# Reading a nanobody interface on an AraC-type DNA-binding protein

The most distinctive residue of this site is a tyrosine on the target: it stands on a helix where all three binding loops of the nanobody can reach it. The target is an AraC-type DNA-binding protein from Paenibacillus, shown here as what may be a single domain. Proteins of this family typically regulate transcription in bacteria. Structures and outcomes alike are computed, not measured, so real binding could differ from what is described here.

Target sequence: MEIPYAEGINVESVSLYVGVNRTHFTKQFSKAYGITPVQYIQQLKMGEAKRLLAQTGYTLSEIASSIGFPDLFSFSKAFKKNMGVAPKQYRSQLISGQRESND

Starting nanobody sequence: EVQLVESGGGLVQPGGSLRLSCAASGYTFIPHIMGWYRQAPGKGREFVAAIFDWGGANYADSVKGRFTISRDNSKNTVYLQMNSLRAEDTAVYYCAAILDPYDLRLYWGQGTQVTVSS

Co-folded model of the target and the binder:
């Protein structure tokens, strides 16, 4: 039986479902979307990190905090694992091709 | 009104390779996630692989190490390189997209047949 994936499923909804009815929700979500809710949330965090690194002057610590990592080290490890480069290095690579606003 | 058009399916021998492509049109932004599902006769549609707009990829266990998903955001196109194909990979392969991170609605292509047979 398919779950209705329609409107209303978002980062907040996924977090709530994982906290309340984890076993059933995880099974249905994984069947519908092919990854676990936890994996999905981590992928969203990495995508958001890329955007913030490219589009803002926020410090690495500010970025880590804004997307829910407990500290810069946890963020940096996760980012490097997913992207192949550390967040600082990733931002440096973007400078050659993009304009940045510095505060 | 996004439209997904698959190509690259066909008949291949066990151990062979195929490359599927899927282009998204009718959407001016970069789709949040693009991916592939498959459906064998008499079975439910199952996840194969997906890739986020930023490049993160995930695979079903049954295809890890054999299939590689990639995307070209300038063309809103996703690719699936399928190597070491087996008979059990025979299915209709559907391109799928999730356009927005706050709306997990799946948009589907029409499907392309992949047949792995001697």
């Amino acid at each position: 039986m398919e779950i209705p994936y329609a409107e209303g499923i978002n980062v907040e909804s996924v977090s709530l479902y994982v906290g309340v009815n984890r076993t059933h929700f995880t099974k249905q979500f994984s069947k519908a979307y092919g990854i676990t809710p936890v994996q999905y949330i981590q992928q969203l965090k990495m995508g958001e990190a890329k955007r913030l690194l490219a589009q803002t002057g926020y410090t690495l610590s500010e970025i880590a905090s804004s997307i829910g990592f407990p500290d810069l080290f946890s963020f940096s490890k996760a980012f490097k694992k997913n992207m192949g480069v550390a967040p600082k290095q990733y931002r440096s690579q973007l400078i050659s091709g993009q304009r940045e606003s510095n505060d | 009104e996004v439209q997904l058009v698959e190509s690259g399916g066909g008949l291949v021998q066990p151990g062979g390779s195929l490359r599927l492509s899927c282009a998204a049109s009718g959407y001016t932004f970069i789709p949040h996630i693009m991916g592939w599902y498959r459906q064998a006769p008499g079975k439910g549609r199952e996840f194969v692989a997906a890739i986020f707009d930023w490049g993160g990829a995930n695979y079903a266990d049954s295809v890890k190490g054999r299939f590689t998903i990639s995307r070209d955001n300038s063309k809103n196109t996703v690719y699936l390189q399928m190597n070491s194909l087996r008979a059990e990979d025979t299915a209709v392969y559907y391109c799928a997209a999730i356009l927005d991170p706050y709306d997990l609605r799946l948009y589907w292509g029409q499907g392309t047949q992949v047949t792995v047979s001697s």

Residues are numbered sequentially along each chain, not by an antibody scheme. The tyrosine is target Y40. In the starting model, binder H32 and I33 from CDR1, F52 from CDR2, and P101 and L104 from CDR3 all contact it. To one side lies a mostly nonpolar patch formed by target I9, F29 and Y33. To the other, the helix continues through Q43, M46, G47 and K50. Each variant below is compared with the running best, which at first is the starting design.

## The CDR2 tryptophan on the target helix

The first variant carries W54M. Binder W54 sits in CDR2 and lies along target Q43, M46, G47 and M83. Its side chain hydrogen-bonds to the backbone of Q43, and its own backbone hydrogen-bonds to K50. The change is computed to be unfavorable, and the starting design remains the running best. The model gives no trustworthy placement for M54, so its new contacts cannot be read. A likely reason is that methionine, though nonpolar, has neither the broad aromatic surface of tryptophan nor its ability to hydrogen-bond through the side chain.

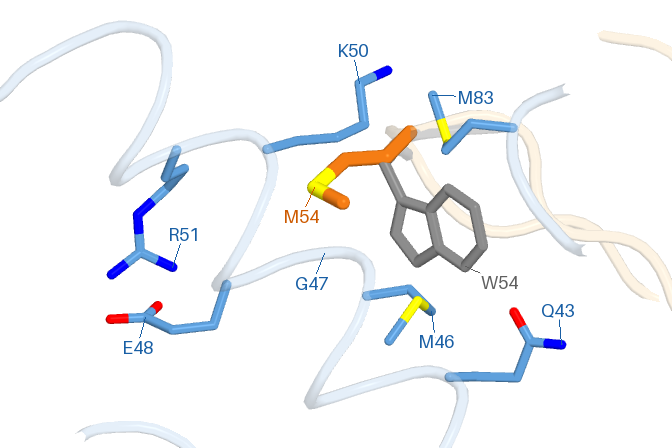
Close-up of W54M laid onto the earlier design's pose, near target Q43, M46, G47, K50 and M83, with the old side chain gray, the new one orange and the target's residues blue. In every panel, a dashed line is a polar contact in that particular model; the text follows the consensus of the predictions, so the two can differ.

## CDR1 and CDR2 around target Y40

The next variant carries I33R. Binder I33, in CDR1, rests against target Y40 and makes no hydrogen bond. The predicted effect is strongly positive, and R33 is carried forward in the new running best. The arginine side chain now hydrogen-bonds to the backbone of target Y33. This suggests that a long, polar side chain can use a partner that isoleucine must leave unsatisfied.

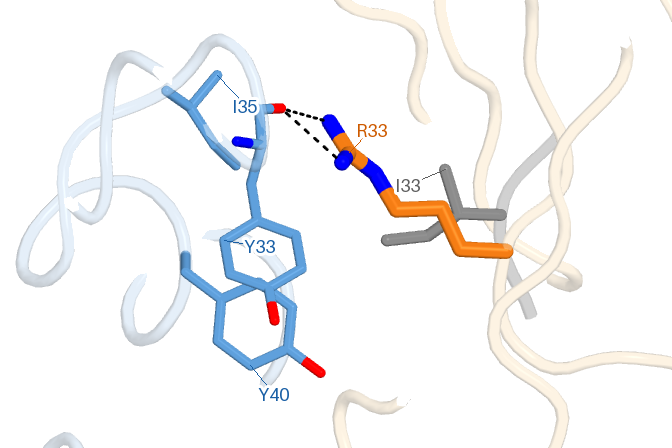
Close-up of I33R near target Y33, I35 and Y40.

F52E turns to CDR2. In the running best, binder F52 lies against target I35, Y40 and Q43. This change is predicted to impair binding, so F52 stays. E52 keeps only its contact with Q43. Elsewhere, R33 gains a hydrogen bond to Q43, and N58 gains one to the backbone of G34. Those gains apparently do not repay the loss of an aromatic, uncharged side chain beside I35 and Y40.

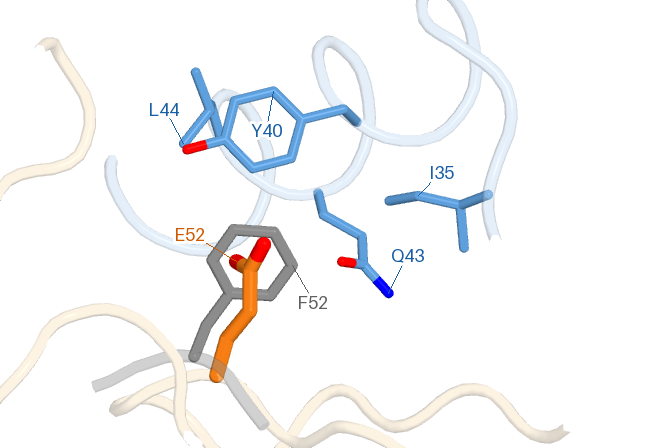
Close-up of F52E near target I35, Y40 and Q43.

A paired variant, R33L+F52G, alters both loops. It removes the arginine that hydrogen-bonds to the backbone of target Y33 and the phenylalanine that covers I35, Y40 and Q43. The predicted effect is strongly negative, and the running best is unchanged. Neither new residue has a dependable modelled position. Both replacements discard chemistry used at the interface, but this variant alone cannot divide the loss between them.

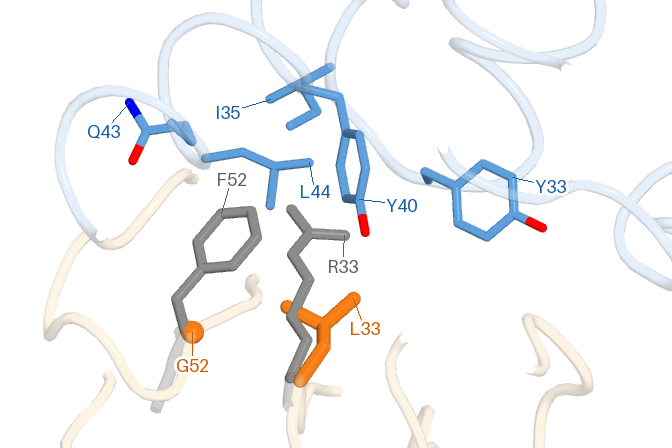
Close-up of R33L+F52G laid onto the earlier design's pose, near target Y33, I35, Y40 and Q43.

Another pair, F52S+L104F, joins CDR2 to CDR3. Binder L104 is buried against target I9, F29, Y33 and Y40; its backbone pairs with that of I9 and also hydrogen-bonds to Y33. Together the changes are computed to be highly unfavorable, and neither is kept. The model cannot place S52 or F104 reliably. Serine is small and polar where phenylalanine was large and nonpolar, which may contribute, but the pair does not show which change matters more.

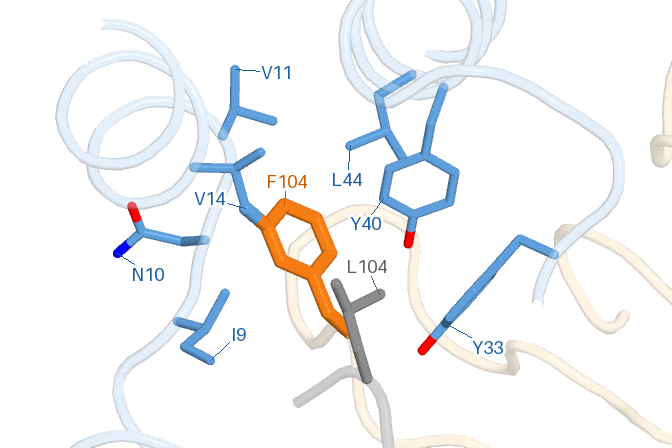
Close-up of L104F near target I9, N10, V14, Y33 and Y40.

R33L now appears by itself, again removing the side-chain hydrogen bond to the backbone of target Y33. On its own it is predicted to impair binding severely, and R33 remains. L33 finds no lasting contact with the target. Leucine cannot make a side-chain hydrogen bond, the likeliest reason for the loss. The result also shows that this change is enough to cause a large predicted loss without F52G.

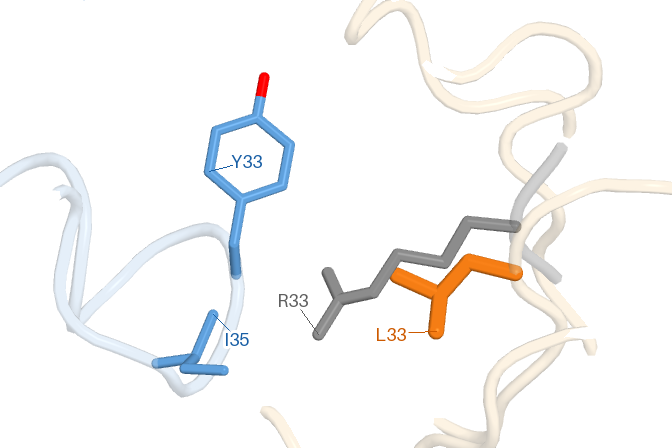
Close-up of R33L near target Y33 and I35.

## The CDR3 leucines and the nonpolar patch

L104F is also tried alone, at the leucine that touches target I9, F29, Y33 and Y40. The predicted effect is neutral: the variant is about level with the running best, which keeps L104. F104 still reaches F29, Y33 and Y40 and retains the backbone hydrogen bond to Y33, but both the packing and the backbone pairing with I9 disappear. A second nonpolar side chain seems able to serve this patch. L104F by itself therefore does not account for the large loss seen when it was joined to F52S.

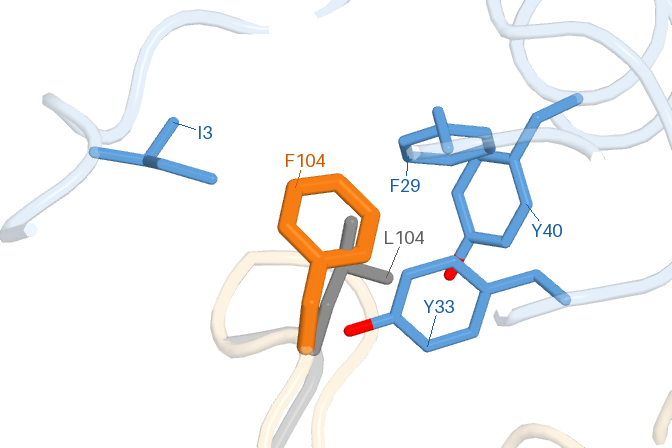
Close-up of L104F, with the old binder laid onto the new pose, near target F29, Y33 and Y40.

L104Q places a polar, uncharged side chain at the same position, in place of the leucine held among I9, F29, Y33 and Y40. It is computed to be highly unfavorable, and L104 stays. No reliable position emerges for Q104. The probable problem is polarity: glutamine's amide is poorly suited to a mostly nonpolar setting.

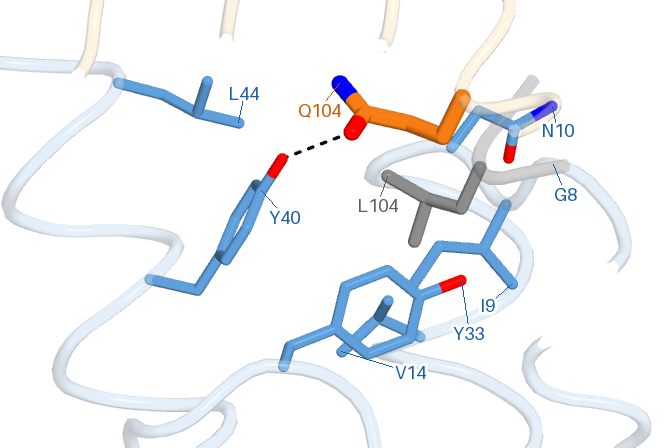
Close-up of L104Q near target I9, N10, V14, Y33 and Y40.

Two positions along CDR3, L106F enlarges a leucine that rests on target Y33. No real difference is predicted, and the running best keeps L106. F106 still meets Y33 and now reaches I3 and A6 as well. The larger ring finds more nonpolar surface, yet the model assigns it no clear advantage; the contacts do not explain why.

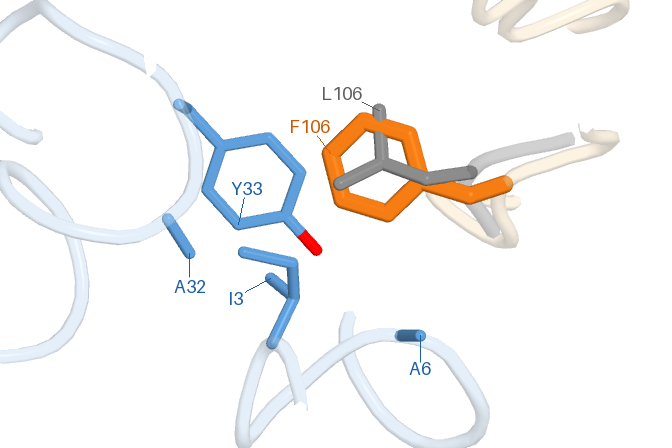
Close-up of L106F near target I3, A6 and Y33.

L104R returns to the leucine beside I9, F29, Y33 and Y40, this time bringing in a positive charge. The predicted effect is strongly negative, and the change is dropped. R104 has no placement that can be trusted. As with glutamine, the likely cause is a polar group in nonpolar surroundings, here with a charge added.

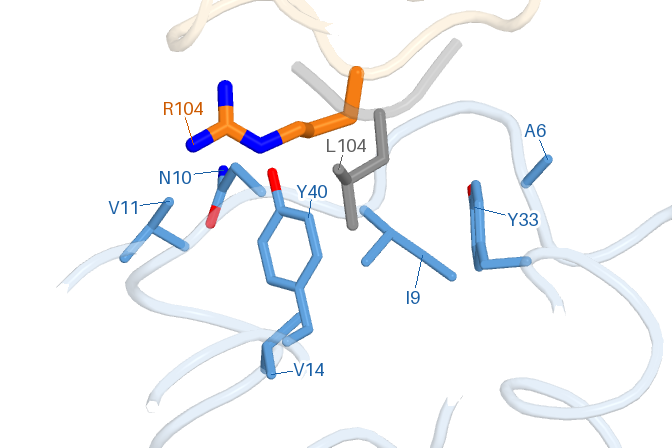
Close-up of L104R laid onto the earlier design's pose, near target I9, V14, Y33 and Y40.

## CDR1 and CDR2 revisited

R33V puts a short, branched, nonpolar side chain where R33 hydrogen-bonds to the backbone of target Y33. Binding is predicted to be much impaired, and the arginine stays. The model does not settle on a position for V33. Like leucine, valine has no side-chain group to replace the hydrogen bond.

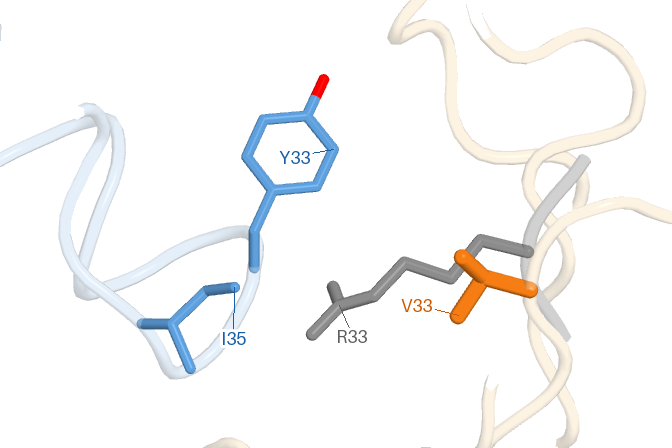
Close-up of R33V near target Y33 and I35.

F52H retains an aromatic ring in CDR2 but makes it smaller and more polar. The phenylalanine it replaces touches target I35, Y40 and Q43. This variant is computed to be unfavorable, so F52 is retained. H52 still lies against Y40 and Q43 but no longer meets I35. An aromatic ring alone is evidently not enough here; the nonpolar character of phenylalanine probably matters too.

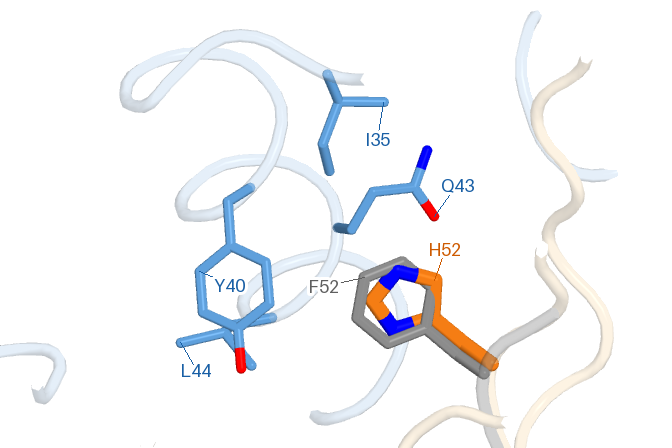
Close-up of F52H near target I35, Y40 and Q43.

## The edges of CDR1 and CDR3

P31A+Y102T changes two loops at once. Binder P31, in CDR1, has no lasting contact with the target, while Y102, in CDR3, rests on target V11. Together the changes are predicted to improve binding, and both are carried forward in the new running best. A31 still makes no lasting contact. T102 forms a hydrogen bond to N10 through its backbone, and R33 now also lies against Y40, while P101 loses its backbone hydrogen bond to Y40. The smaller residues may let the loops settle differently, but the gain cannot be assigned to either change.

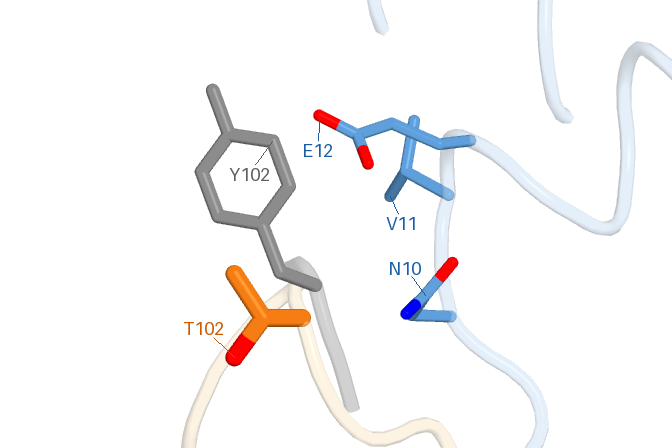
Close-up of Y102T near target N10 and V11.

## The loop aspartates and the CDR2 glycine

D53S+D103S removes two negative charges. Binder D53, in CDR2, makes no lasting contact, and D103, in CDR3, only grazes target I9 and N10. The pair is computed to be unfavorable, and both aspartates remain. The binder shifts on the target, S53 stays out of contact and S103 brushes Y33 instead. These sparse contacts do not explain the result, nor do they show which serine matters.

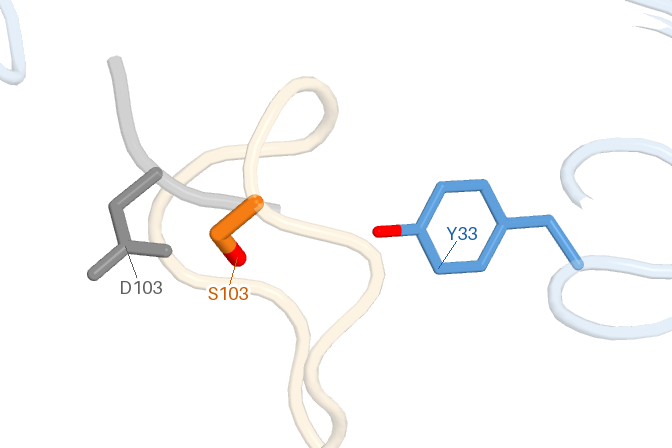
Close-up of D103S, with the old binder laid onto the new pose, near target Y33.

G56I adds a bulky side chain to CDR2, where glycine makes only slight contact with target Q43. The predicted effect is negative, and G56 is kept. I56 lies against Q43 and M83, and N58 gains a hydrogen bond to Q43. In exchange, R33 leaves Y40, and W54 loses both its side-chain hydrogen bond to the backbone of Q43 and its contact with M83. The added bulk probably crowds out better contacts nearby.

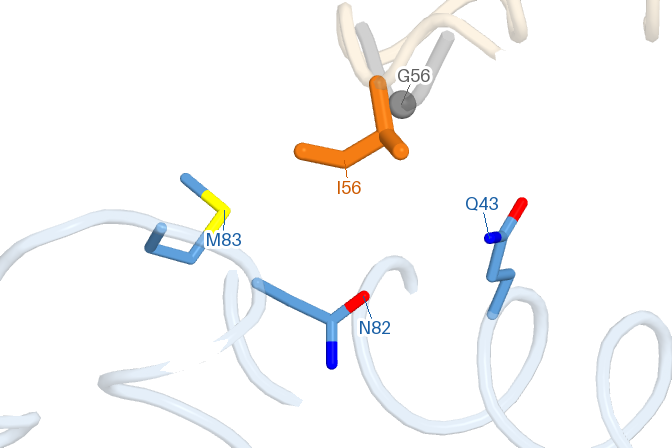
Close-up of G56I near target Q43 and M83.

T28S+G56I repeats that change with another in CDR1, where binder T28 has no lasting contact; G56 again starts with its slight touch on Q43. The pair is predicted to impair binding, and the running best stands. S28 remains out of contact. I56 lies against Q43 and N58 hydrogen-bonds to it, but R33 again leaves Y40 and W54 again loses its side-chain hydrogen bond to the backbone of Q43. The shared losses fit the same crowding, while any effect of T28S remains unresolved.

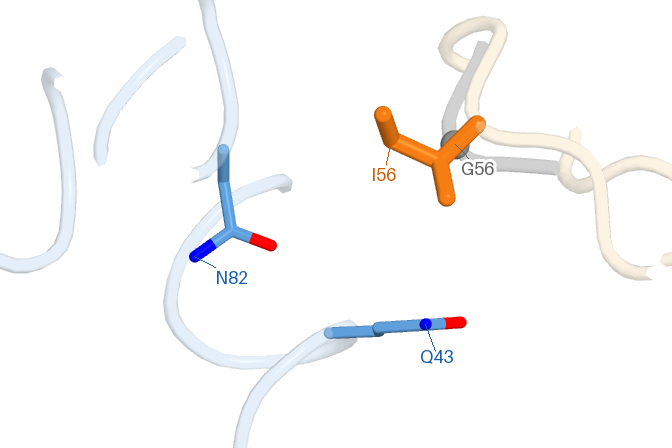
Close-up of G56I near target Q43.

## Positions 33 and 52 against the current interface

R33M keeps a fairly long side chain but removes the charge. In the running best, R33 both hydrogen-bonds to the backbone of target Y33 and lies against Y40. The change is computed to be highly unfavorable, and R33 is retained. The binder shifts, M33 finds no lasting contact, and L104 loses its backbone pairing with I9. Length without a hydrogen-bonding group seems insufficient.

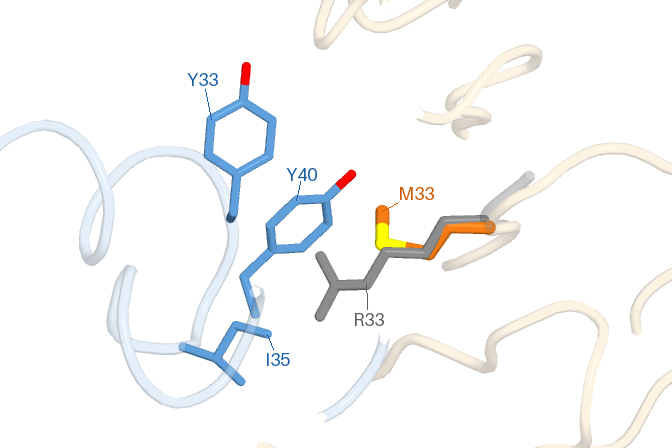
Close-up of R33M near target Y33, I35 and Y40.

R33F+I98M offers an aromatic ring at the arginine position and also alters CDR3, where binder I98 rests on target Y33. The predicted effect is strongly negative, and neither change is adopted. F33 only brushes Y33. M98 touches both Y33 and Y40, but the backbone pairing between L104 and I9 is lost. The missing arginine hydrogen bond is a plausible cause, though I98M has not been tested separately.

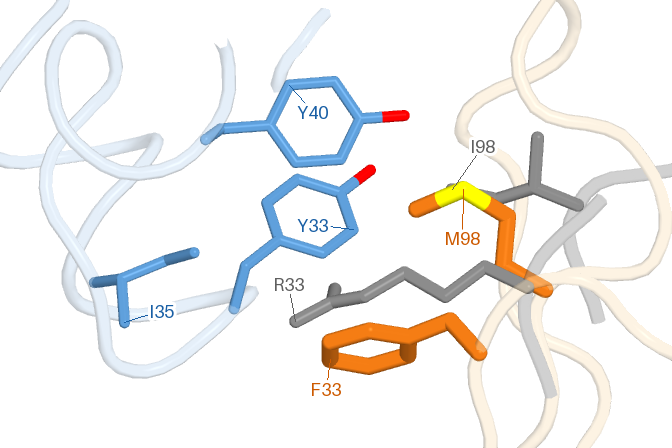
Close-up of R33F+I98M near target Y33, I35 and Y40.

F52D puts a short, negatively charged side chain where F52 covers target I35, Y40 and Q43. It is predicted to impair binding severely, and F52 stays. The binder shifts and D52 only grazes Q43. R33 gains a hydrogen bond to Q43 but leaves Y40, while L104 loses both its packing against I9 and its backbone pairing with it. As with glutamate, a charged group seems a poor substitute for a nonpolar ring.

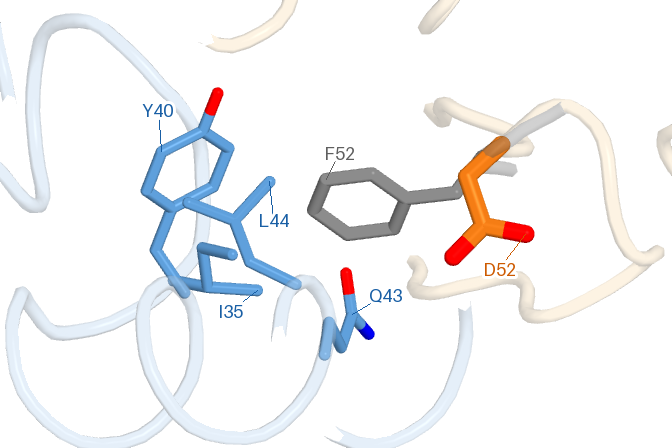
Close-up of F52D near target I35, Y40 and Q43.

## The assembled interface

The overall best design is the one carrying I33R+P31A+Y102T. It is predicted to bind far better than the starting design, and its modelled interface is held with moderate confidence.

Final nanobody sequence: EVQLVESGGGLVQPGGSLRLSCAASGYTFIAHRMGWYRQAPGKGREFVAAIFDWGGANYADSVKGRFTISRDNSKNTVYLQMNSLRAEDTAVYYCAAILDPTDLRLYWGQGTQVTVSS

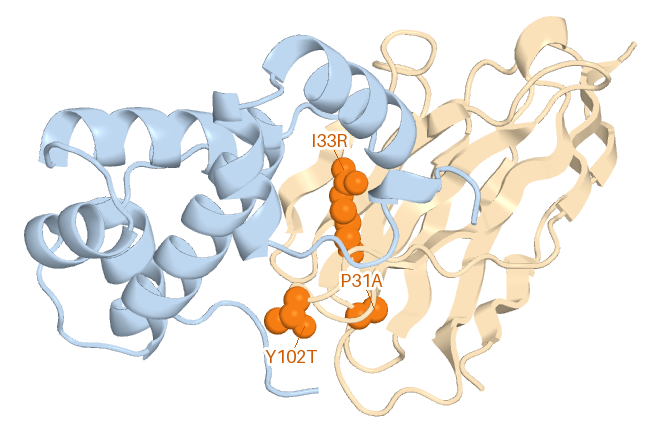
The whole final complex, with the target pale blue, the binder pale orange and the side chains that differ from the start shown as orange spheres.

## What this target wants from a binder

The predictions favor arginine at binder position 33, where its side chain can hydrogen-bond to the backbone of target Y33. Isoleucine, leucine, valine and methionine all fare much worse there, and phenylalanine does too, although it was tried only alongside I98M.

At position 52, they favor a large, nonpolar aromatic side chain against I35, Y40 and Q43. Histidine, glutamate and aspartate each lose ground; glycine and serine appear only in losing pairs, so their own effects are less certain. Tryptophan at position 54 is favored over methionine, the only alternative tried.

Position 104 wants a nonpolar side chain for the patch around F29, Y33 and Y40. Leucine and phenylalanine are about equal, while glutamine and arginine are best avoided. Position 106 accepts either leucine or phenylalanine.

Between these anchors, restraint is favored. Glycine at position 56 leaves room for its neighbors, whereas isoleucine appears to disturb them. Alanine at 31 and threonine at 102 are favored as a pair, and the aspartates at 53 and 103 are better kept together, with the separate contributions unknown in both cases. Above all, a new contact is worth little if it costs the contacts that R33, F52, W54 and L104 already make.